User: The target is an EVE domain-containing protein from Pyrobaculum: MYLLFKGRLANFSHSLLDYLERRSALIRRFLPGVFLWGASRRNSLLQEGAHVFLYVAKEVGFPGGVVLYGVLQKPEELLEKYWPEGEWPILLPIKVERLAPGVAESPLDPSRWRPVTLAQLQQIGVRVLPSPAQPLPEEKAKALLSLLR

The starting minibinder has 94 residues: HRRRRLRELREAAKRDLAELLAEFERERDPDRIFDLMAEMMGIGFFLGAPPDDDRLESFYDGVRRMRRGEGMSPEEREEVRADVADYFQRVLSQ

Co-folded model of the target and the binder:
């Protein structure tokens, strides 16, 4: 199963800094290399072992696009507020396999990141929908992965 | 055994969609309606063919107008909701 997750820059940046610095009590429950994401509800698509990409929406100073690829770990209930925006009672731990260029090197400066952009996604036939977890056909997911250096 | 696991996953996804659709039909907050439609769209992509581009655009345009309160009559609001609901009812019946 390949899924495209979506989020906003503020929440991604929060998770990114915690992934790199490992300061929160929550992240310390997981092995190094785990990135914490969230969902508003469980559903049957959110299964351990799913291959996941994370698309971060465009904002001032960031063109938008796919910034992360990894493997979904077991979803858990989250009884605390972790992200600055919204309510995310389902914790989605991701074992990170790739980050877009610049993300780890300049985590506080999204203008230096080189995401797989919306234009590139359109070129490989991936429509980006508002859905929080969008299934991708395997052939398109593999094309996306080859673009995410 | 892979066929059995895939069939079980598809049946679980149908149950998820049915639950979401029931919530969608009773929800009145435009922000919640948008979120429910977005969730249903992800499940629907897994279960079958997505709406064509024109229908997809129409669904999101209608709900986006509803969220912004942009001159939509109660009748227009119900028509948008009904169109979205009818689509996902057809997905469930397949």
């Amino acid at each position: 199963m390949y899924l495209l997750f979506k989020g906003r820059l503020a929440n991604f940046s929060h998770s990114l800094l915690d992934y790199l610095e490992r300061r929160s009590a929550l992240i310390r429950r997981f092995l190094p290399g785990v990135f914490l994401w969230g969902a508003s509800r469980r559903n049957s698509l959110l299964q351990e072992g799913a291959h996941v990409f994370l698309y971060v929406a465009k904002e001032v100073g960031f063109p938008g696009g796919v910034v992360l690829y990894g493997v979904l770990q077991k979803p858990e209930e989250l009884l605390e507020k972790y992200w600055p925006e919204g309510e995310w009672p389902i914790l989605l731990p991701i074992k990170v396999e790739r980050l877009a260029p610049g993300v780890a090197e300049s985590p506080l400066d999204p203008s230096r990141w080189r995401p797989v952009t919306l234009a590139q996604l359109q070129q490989i036939g991936v429509r980006v929908l508002p859905s929080p977890a969008q299934p991708l056909p395997e052939e398109k997911a593999k094309a996306l992965l080859s673009l995410l250096r | 055994h892979r066929r059995r696991r895939l069939r079980e996953l598809r049946e679980a996804a149908k149950r998820d969609l049915a639950e979401l659709l029931a919530e969608f039909e009773r929800e009145r907050d435009p922000d919640r309606i948008f979120d429910l439609m977005a969730e249903m769209m992800g499940i629907g992509f897994f279960l079958g063919a997505p709406p064509d581009d024109d229908r997809l655009e129409s669904f999101y345009d209608g709900v986006r107008r509803m969220r912004r309160g942009e001159g939509m009559s109660p009748e227009e609001r119900e028509e948008v909701r009904a169109d979205v609901a009818d689509y996902f009812q057809r997905v469930l019946s397949q």

Where does it sit?

Advisor: Its first three helices lie mainly against two target segments, the loop from Ser40 to Leu45 and the proline-rich stretch from Arg127 to Pro135. Every structure and binding outcome here is predicted by computation, not measured.

User: What does the binder mutation p.Tyr60Phe do?

Advisor: Tyr60, in helix 3, rests against target Pro130. Removing its hydroxyl is predicted to stabilize the complex, and this design becomes the current lead. Phe60 keeps the proline contact, suggesting that the ring is what matters. Elsewhere, binder Met41 meets target Leu129, and target Arg127 trades a salt bridge with binder Asp53 for a hydrogen bond to the binder's Pro51 backbone.

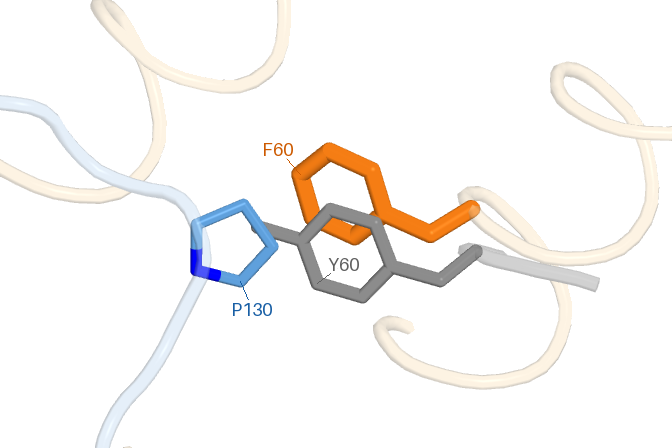
The p.Tyr60Phe site beside target Pro130, with the old side chain gray, the new one orange and target residues blue. Only one of the repeated predictions is pictured each time, with dashes for its possible hydrogen bonds; the discussion ignores those that don't recur across predictions.

User: And p.Ala13Tyr, in helix 1?

Advisor: Ala13 hydrogen-bonds through its backbone to target Ser44. Tyrosine is predicted to destabilize the complex greatly relative to the current lead. It reaches target Met1, Ser44 and Leu45, but binder Leu9, Met41 and Phe45 lose contacts. Despite gains elsewhere, the ring may be too bulky to fit without disturbing the interface.

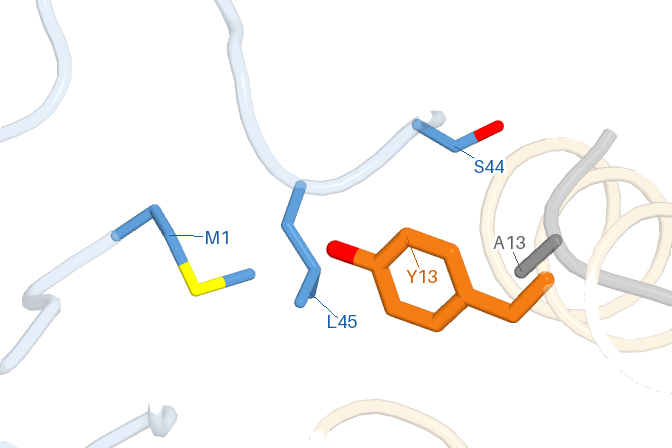
The p.Ala13Tyr site with target Met1, Ser44 and Leu45.

User: What about p.Asp35Glu, in helix 2?

Advisor: Asp35 has no lasting contact with the target. Predicted stability is essentially unchanged, so the mutation is not kept. The longer glutamate finds no steady partner either.

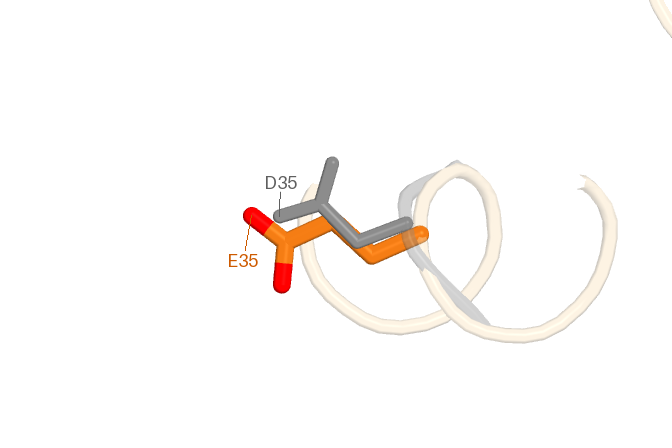
The p.Asp35Glu site, with no target residue near enough to draw.

User: How does p.Pro51Glu fare?

Advisor: Pro51, in a binder loop, makes that backbone hydrogen bond to target Arg127. The complex is predicted to be about as stable as before, and the current lead stays. Glu51 preserves the bond and adds a salt bridge to target Lys140, which may gain little because water competes for both charges.

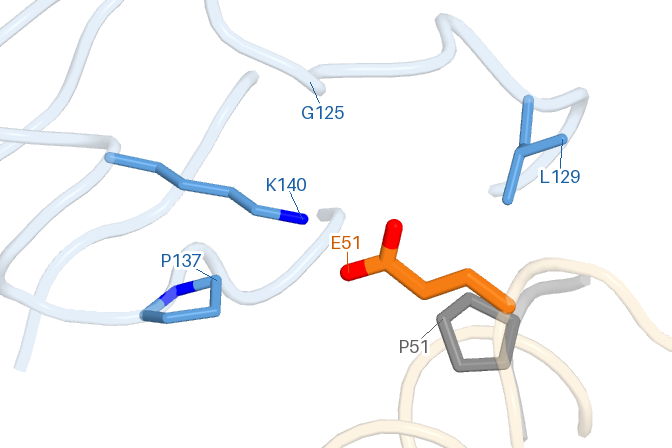
The p.Pro51Glu site with target Gly125, Leu129, Pro137 and Lys140.

User: What happens with p.Ala13Leu/p.Asp35Glu/p.Gly42Asp?

Advisor: Ala13 has its backbone bond to target Ser44, Asp35 lacks a partner, and Gly42, in helix 2, only grazes target Leu45, Ser131, Ala133 and Pro135. Together the mutations are predicted to stabilize the complex, and all three enter the current lead. Leu13 lies against target Ser44 and Leu45. Asp42 hydrogen-bonds to target Ser131 and the backbone of Ala133 and Gln134, while binder Glu35 stays unpaired. Binder Glu39 also gains a salt bridge to target Arg41. Both the leucine packing and the aspartate bonds plausibly help, but neither is tested alone.

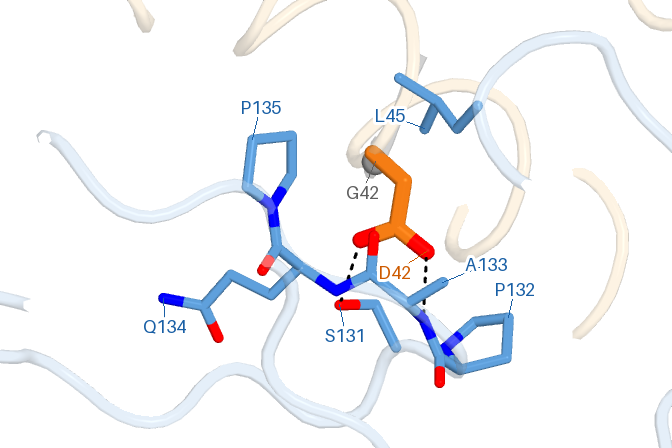
The p.Gly42Asp site with target Leu45 and Ser131 through Pro135.

User: What does p.Asp16Asn do?

Advisor: Asp16, in helix 1, touches target Asn43 and hydrogen-bonds to the side chain and backbone of target Ser44. The amide is predicted to destabilize the complex and is dropped. Asn16 makes the same contacts, so they do not explain the loss. Possibly a charged carboxylate accepts those bonds more strongly.

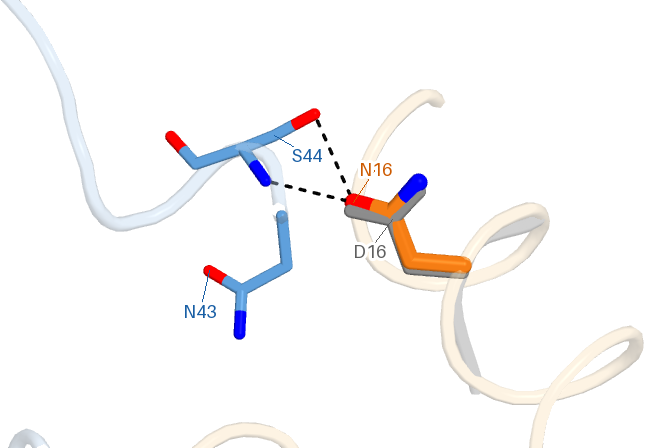
The p.Asp16Asn site with target Asn43 and Ser44.

User: And p.Asp16Ser/p.Ala38Ile/p.Glu39Val?

Advisor: Asp16 holds target Asn43 and Ser44. In helix 2, Ala38 touches target Ser131, and Glu39 engages target Ser40, Arg41 and Pro132. This design is predicted to destabilize the complex severely. The binder cannot be placed reliably, so its new contacts are unknown. Lost polar bonds or crowding at position 38 could be responsible.

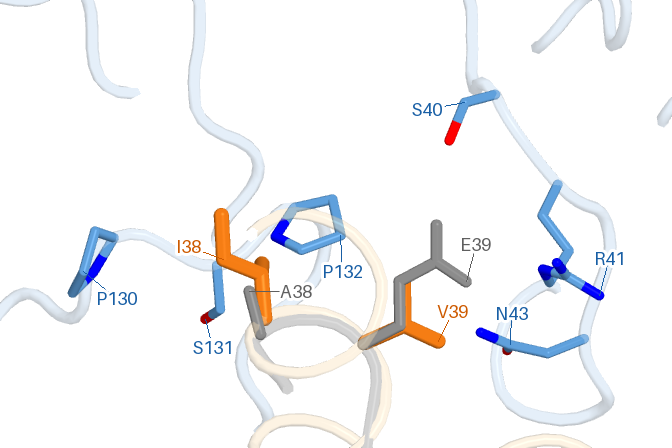
The p.Ala38Ile/p.Glu39Val sites laid onto the earlier pose, with target Ser40, Arg41, Asn43 and Pro130 through Pro132.

User: What about p.Phe45Ile, in helix 2?

Advisor: Binder Phe45 leans on target Leu129. Isoleucine is predicted to stabilize the complex and joins the current lead. It sits against target Pro135 instead, while binder Ile43 loses touch with target Asn43. A compact, branched hydrophobic group may suit the surface of that strand better.

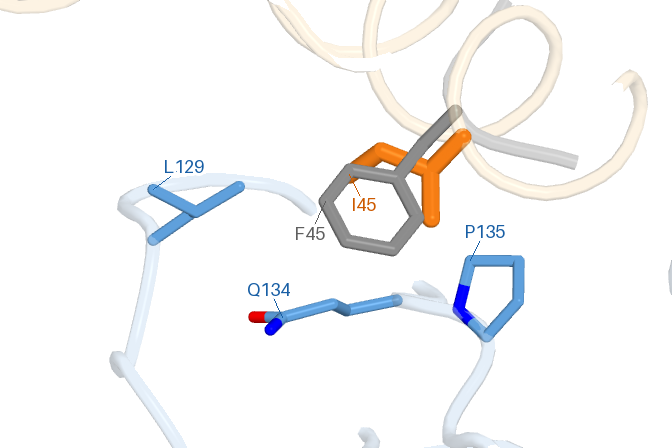
The p.Phe45Ile site with target Leu129, Gln134 and Pro135.

User: How does p.Asp16Ala/p.Asp42Asn/p.Leu56Phe compare?

Advisor: Asp16 bonds to target Ser44, and Asp42 to target Ser131, Ala133 and Gln134. Leu56, in helix 3, has no steady contact at this stage. A large destabilization is predicted, with no dependable placement of the binder. Removing both hydrogen-bonding carboxylates is a likely cause, though the three effects cannot be separated.

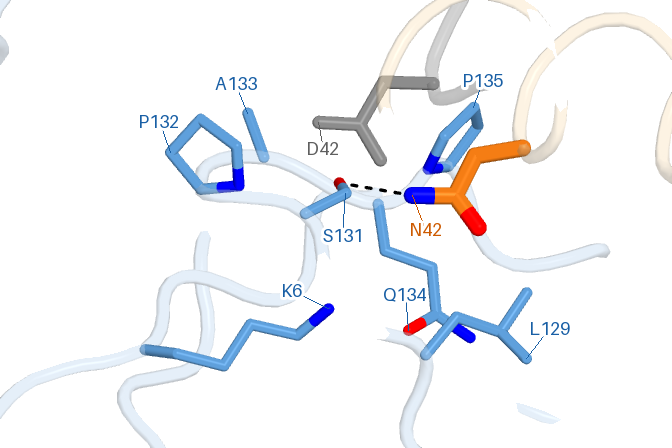
The p.Asp42Asn site with target Lys6, Leu129 and Ser131 through Pro135.

User: What comes of p.Glu23Lys/p.Ile45Asp?

Advisor: Glu23, in helix 1, forms a salt bridge with target Arg41, and Ile45 covers target Pro135. The pair is predicted to destabilize the complex sharply. Lys23 brings a positive charge close to the arginine, and Asp45 sets a carboxylate against the nonpolar proline ring. Either mismatch could be costly.

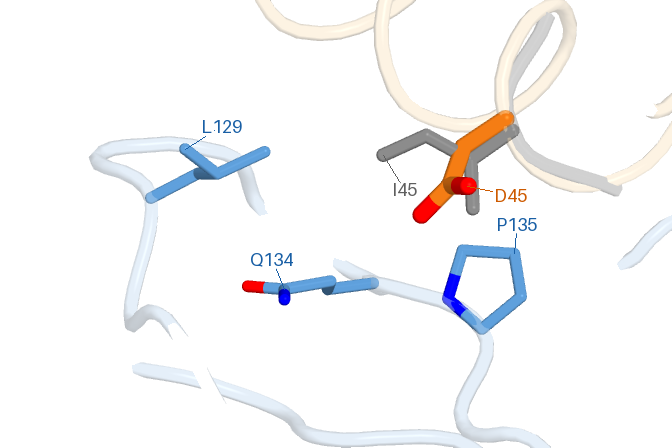
The p.Ile45Asp site with target Leu129, Gln134 and Pro135.

User: And p.Ile45Phe/p.Phe46Asn?

Advisor: Ile45 contacts target Pro135, while its neighbor Phe46 nestles among target Met1, Leu45 and Pro135. The prediction is a much less stable complex. Phe45 returns to target Leu129, and Asn46 no longer reaches target Met1. This undoes an earlier gain, and placing a small amide in a hydrophobic patch probably adds to the penalty.

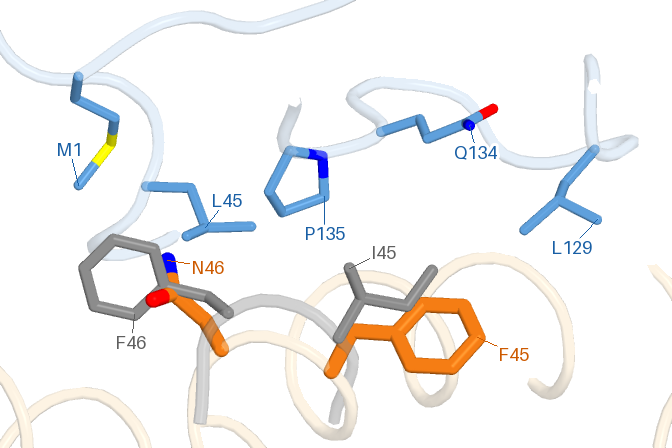
The p.Ile45Phe/p.Phe46Asn sites with target Met1, Leu45, Leu129, Gln134 and Pro135.

User: What about p.Asp16Asn/p.Asp53Gln?

Advisor: Asp16 engages target Asn43 and Ser44, and Asp53, in helix 3, only brushes target Arg127. These mutations are predicted to destabilize the complex. Asn16 again keeps its contacts, and Gln53 lies against the arginine and hydrogen-bonds to it. The outcome resembles that of p.Asp16Asn alone, so the new bond apparently does not make up for it.

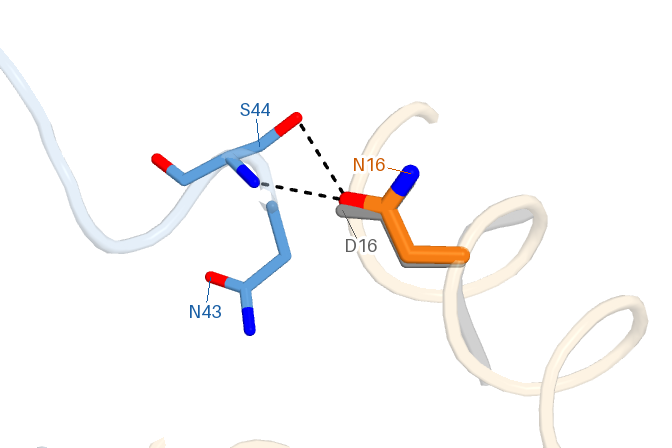
The p.Asp16Asn site in this design, with target Asn43 and Ser44.

User: What does p.Asp42Pro do?

Advisor: Asp42 hydrogen-bonds to target Ser131 and the backbone of Ala133 and Gln134. Proline is predicted to destabilize the complex greatly. It touches those residues and target Pro135 but makes none of the bonds, and binder Ile45 loses its hold on Pro135. The missing bonds probably matter, and proline may also strain helix 2.

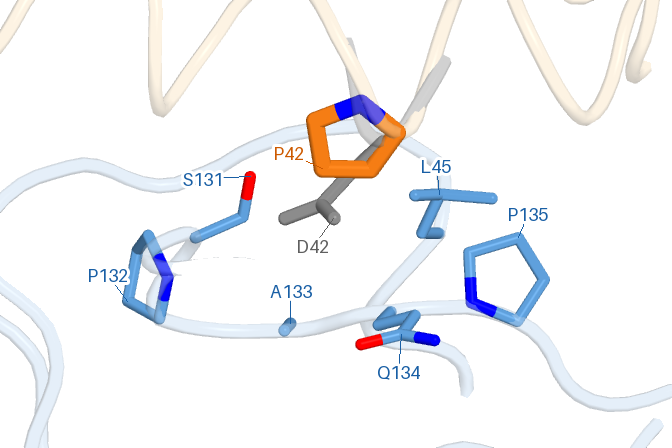
The p.Asp42Pro site with target Leu45 and Ser131 through Pro135.

User: How about p.Glu23Ser/p.Asp42Leu?

Advisor: Glu23 pairs with target Arg41, and Asp42 bonds to target Ser131 and the strand just beyond it. Strong destabilization is predicted, and no trustworthy arrangement of the chains emerges. Serine cannot form a salt bridge and a leucine side chain cannot hydrogen-bond, so two polar anchors are presumably lost together.

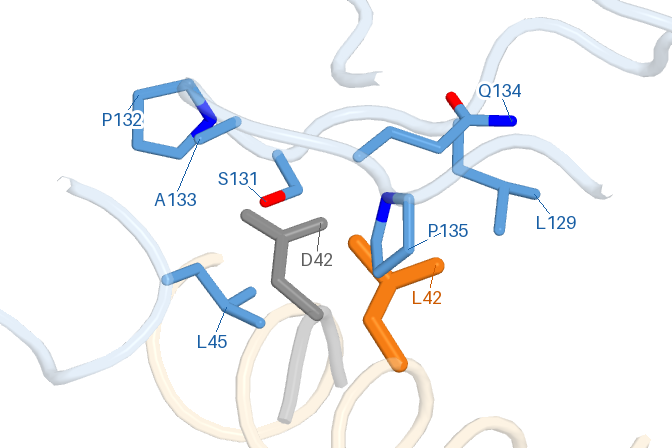
The p.Asp42Leu site with target Leu45, Leu129 and Ser131 through Pro135.

User: And p.Glu39Ile/p.Met41Ile, both in helix 2?

Advisor: In the current lead, Glu39 hydrogen-bonds to target Ser40 and lies along target Arg41, while binder Met41 touches target Leu129. The combination is predicted to stabilize the complex, so both mutations are carried forward. Ile39 fits against target Arg41 and Pro132, and Ile41 scarcely reaches target Leu129. Binder Glu35 now takes over the bond to target Ser40. The gain may come from adding nonpolar packing while keeping that serine paired, though neither mutation can be credited alone.

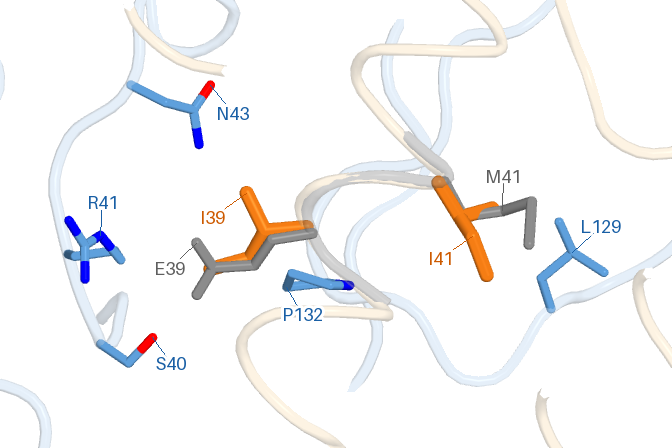
The p.Glu39Ile/p.Met41Ile sites with target Ser40, Arg41, Asn43, Leu129 and Pro132.

User: What happens with p.Phe46Tyr/p.Phe88Met?

Advisor: Phe46 sits among target Met1, Leu45 and Pro135, and Phe88, in helix 4, has no persistent target contact. No appreciable change in stability is predicted, and the current lead stands. Tyr46 keeps the same partners, and Met88 gains none.

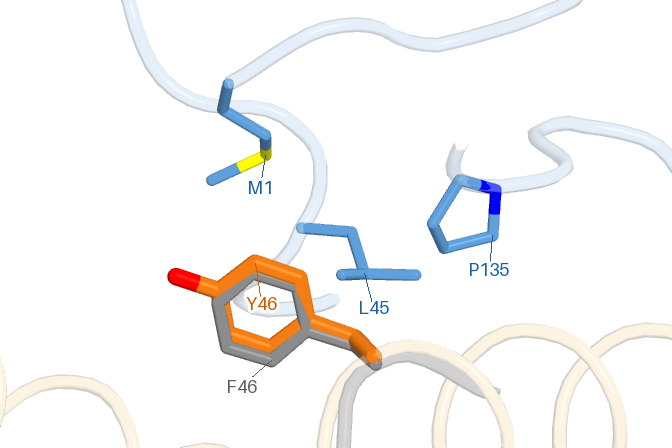
The p.Phe46Tyr site with target Met1, Leu45 and Pro135.

User: How does p.Leu13Asn/p.Leu56Glu fare?

Advisor: Leu13 rests on target Ser44 and Leu45, and Leu56 now meets target Leu129. Replacing both is predicted to destabilize the complex heavily. Neither new residue holds a steady contact, the binder shifts, and its Phe46 loses target Pro135. The leucines probably help seat the binder through hydrophobic packing, although their separate shares are unknown.

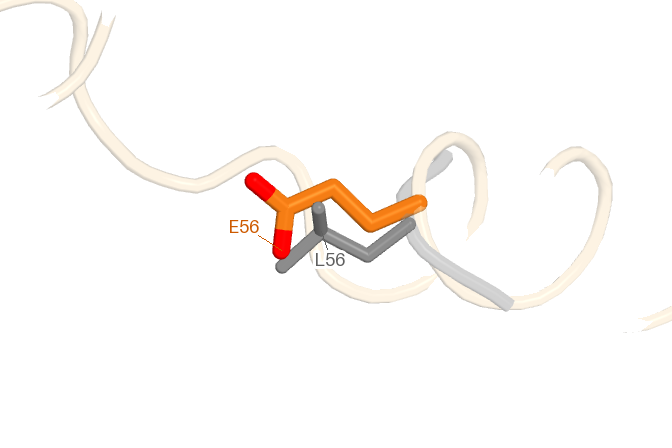
The p.Leu56Glu site, with the old binder laid onto the new pose and no target residue near enough to draw.

User: And p.Phe46Tyr by itself?

Advisor: Phe46 occupies the patch formed by target Met1, Leu45 and Pro135. Tyrosine is predicted to leave stability about the same and is not adopted. Its ring meets the same residues, so the hydroxyl seems to be tolerated without adding anything.

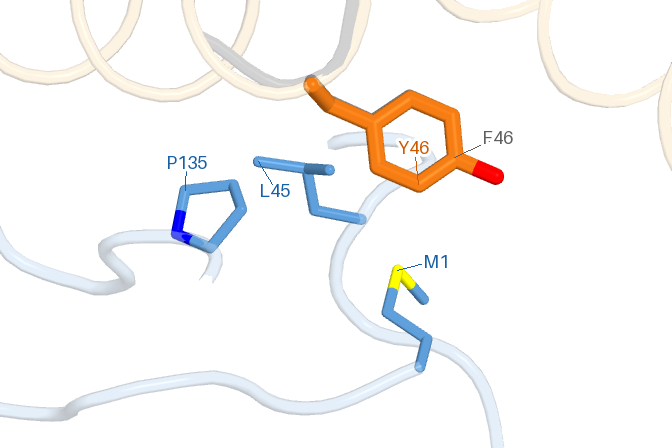
The single mutation p.Phe46Tyr with target Met1, Leu45 and Pro135.

User: Which design is best overall?

Advisor: The design carrying p.Ala13Leu/p.Asp35Glu/p.Glu39Ile/p.Met41Ile/p.Gly42Asp/p.Phe45Ile/p.Tyr60Phe is predicted to form a far more stable complex than the starting binder, with a confidently modelled interface. Its sequence is: HRRRRLRELREALKRDLAELLAEFERERDPDRIFELMAIMIDIGIFLGAPPDDDRLESFFDGVRRMRRGEGMSPEEREEVRADVADYFQRVLSQ

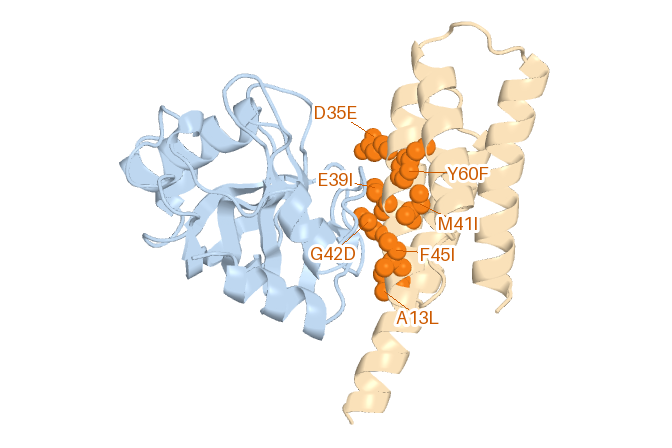
The whole final complex, with the target pale blue, the binder pale orange and side chains that differ from the start as orange spheres.

User: What does this target want from a binder?

Advisor: The predictions favor acidic anchors surrounded by hydrophobic packing. Binder Asp16 bonds to target Ser44, where even asparagine falls short, and binder Asp42 bonds to target Ser131 and the Ala133 backbone. Binder Glu23 pairs with target Arg41, though it is only changed alongside other positions. Binder Glu35, neutral by itself, bonds to target Ser40 in the best design.

Around these, the predictions favor medium-sized aliphatic side chains on the binder: Leu13 against target Ser44 and Leu45, Ile39 against target Arg41 and Pro132, Ile45 against target Pro135, and Leu56 against target Leu129. Aromatic rings suit binder position 60, where phenylalanine rests on target Pro130, and position 46, where phenylalanine or tyrosine covers target Met1, Leu45 and Pro135.

They disfavor tyrosine at binder position 13, proline at 42 and loss of the charge at 16. Combined mutations also argue against lysine at 23 and against small polar or charged side chains at 13, 45, 46 and 56. An added salt bridge or hydrogen bond from binder position 51 or 53 brings no evident predicted benefit.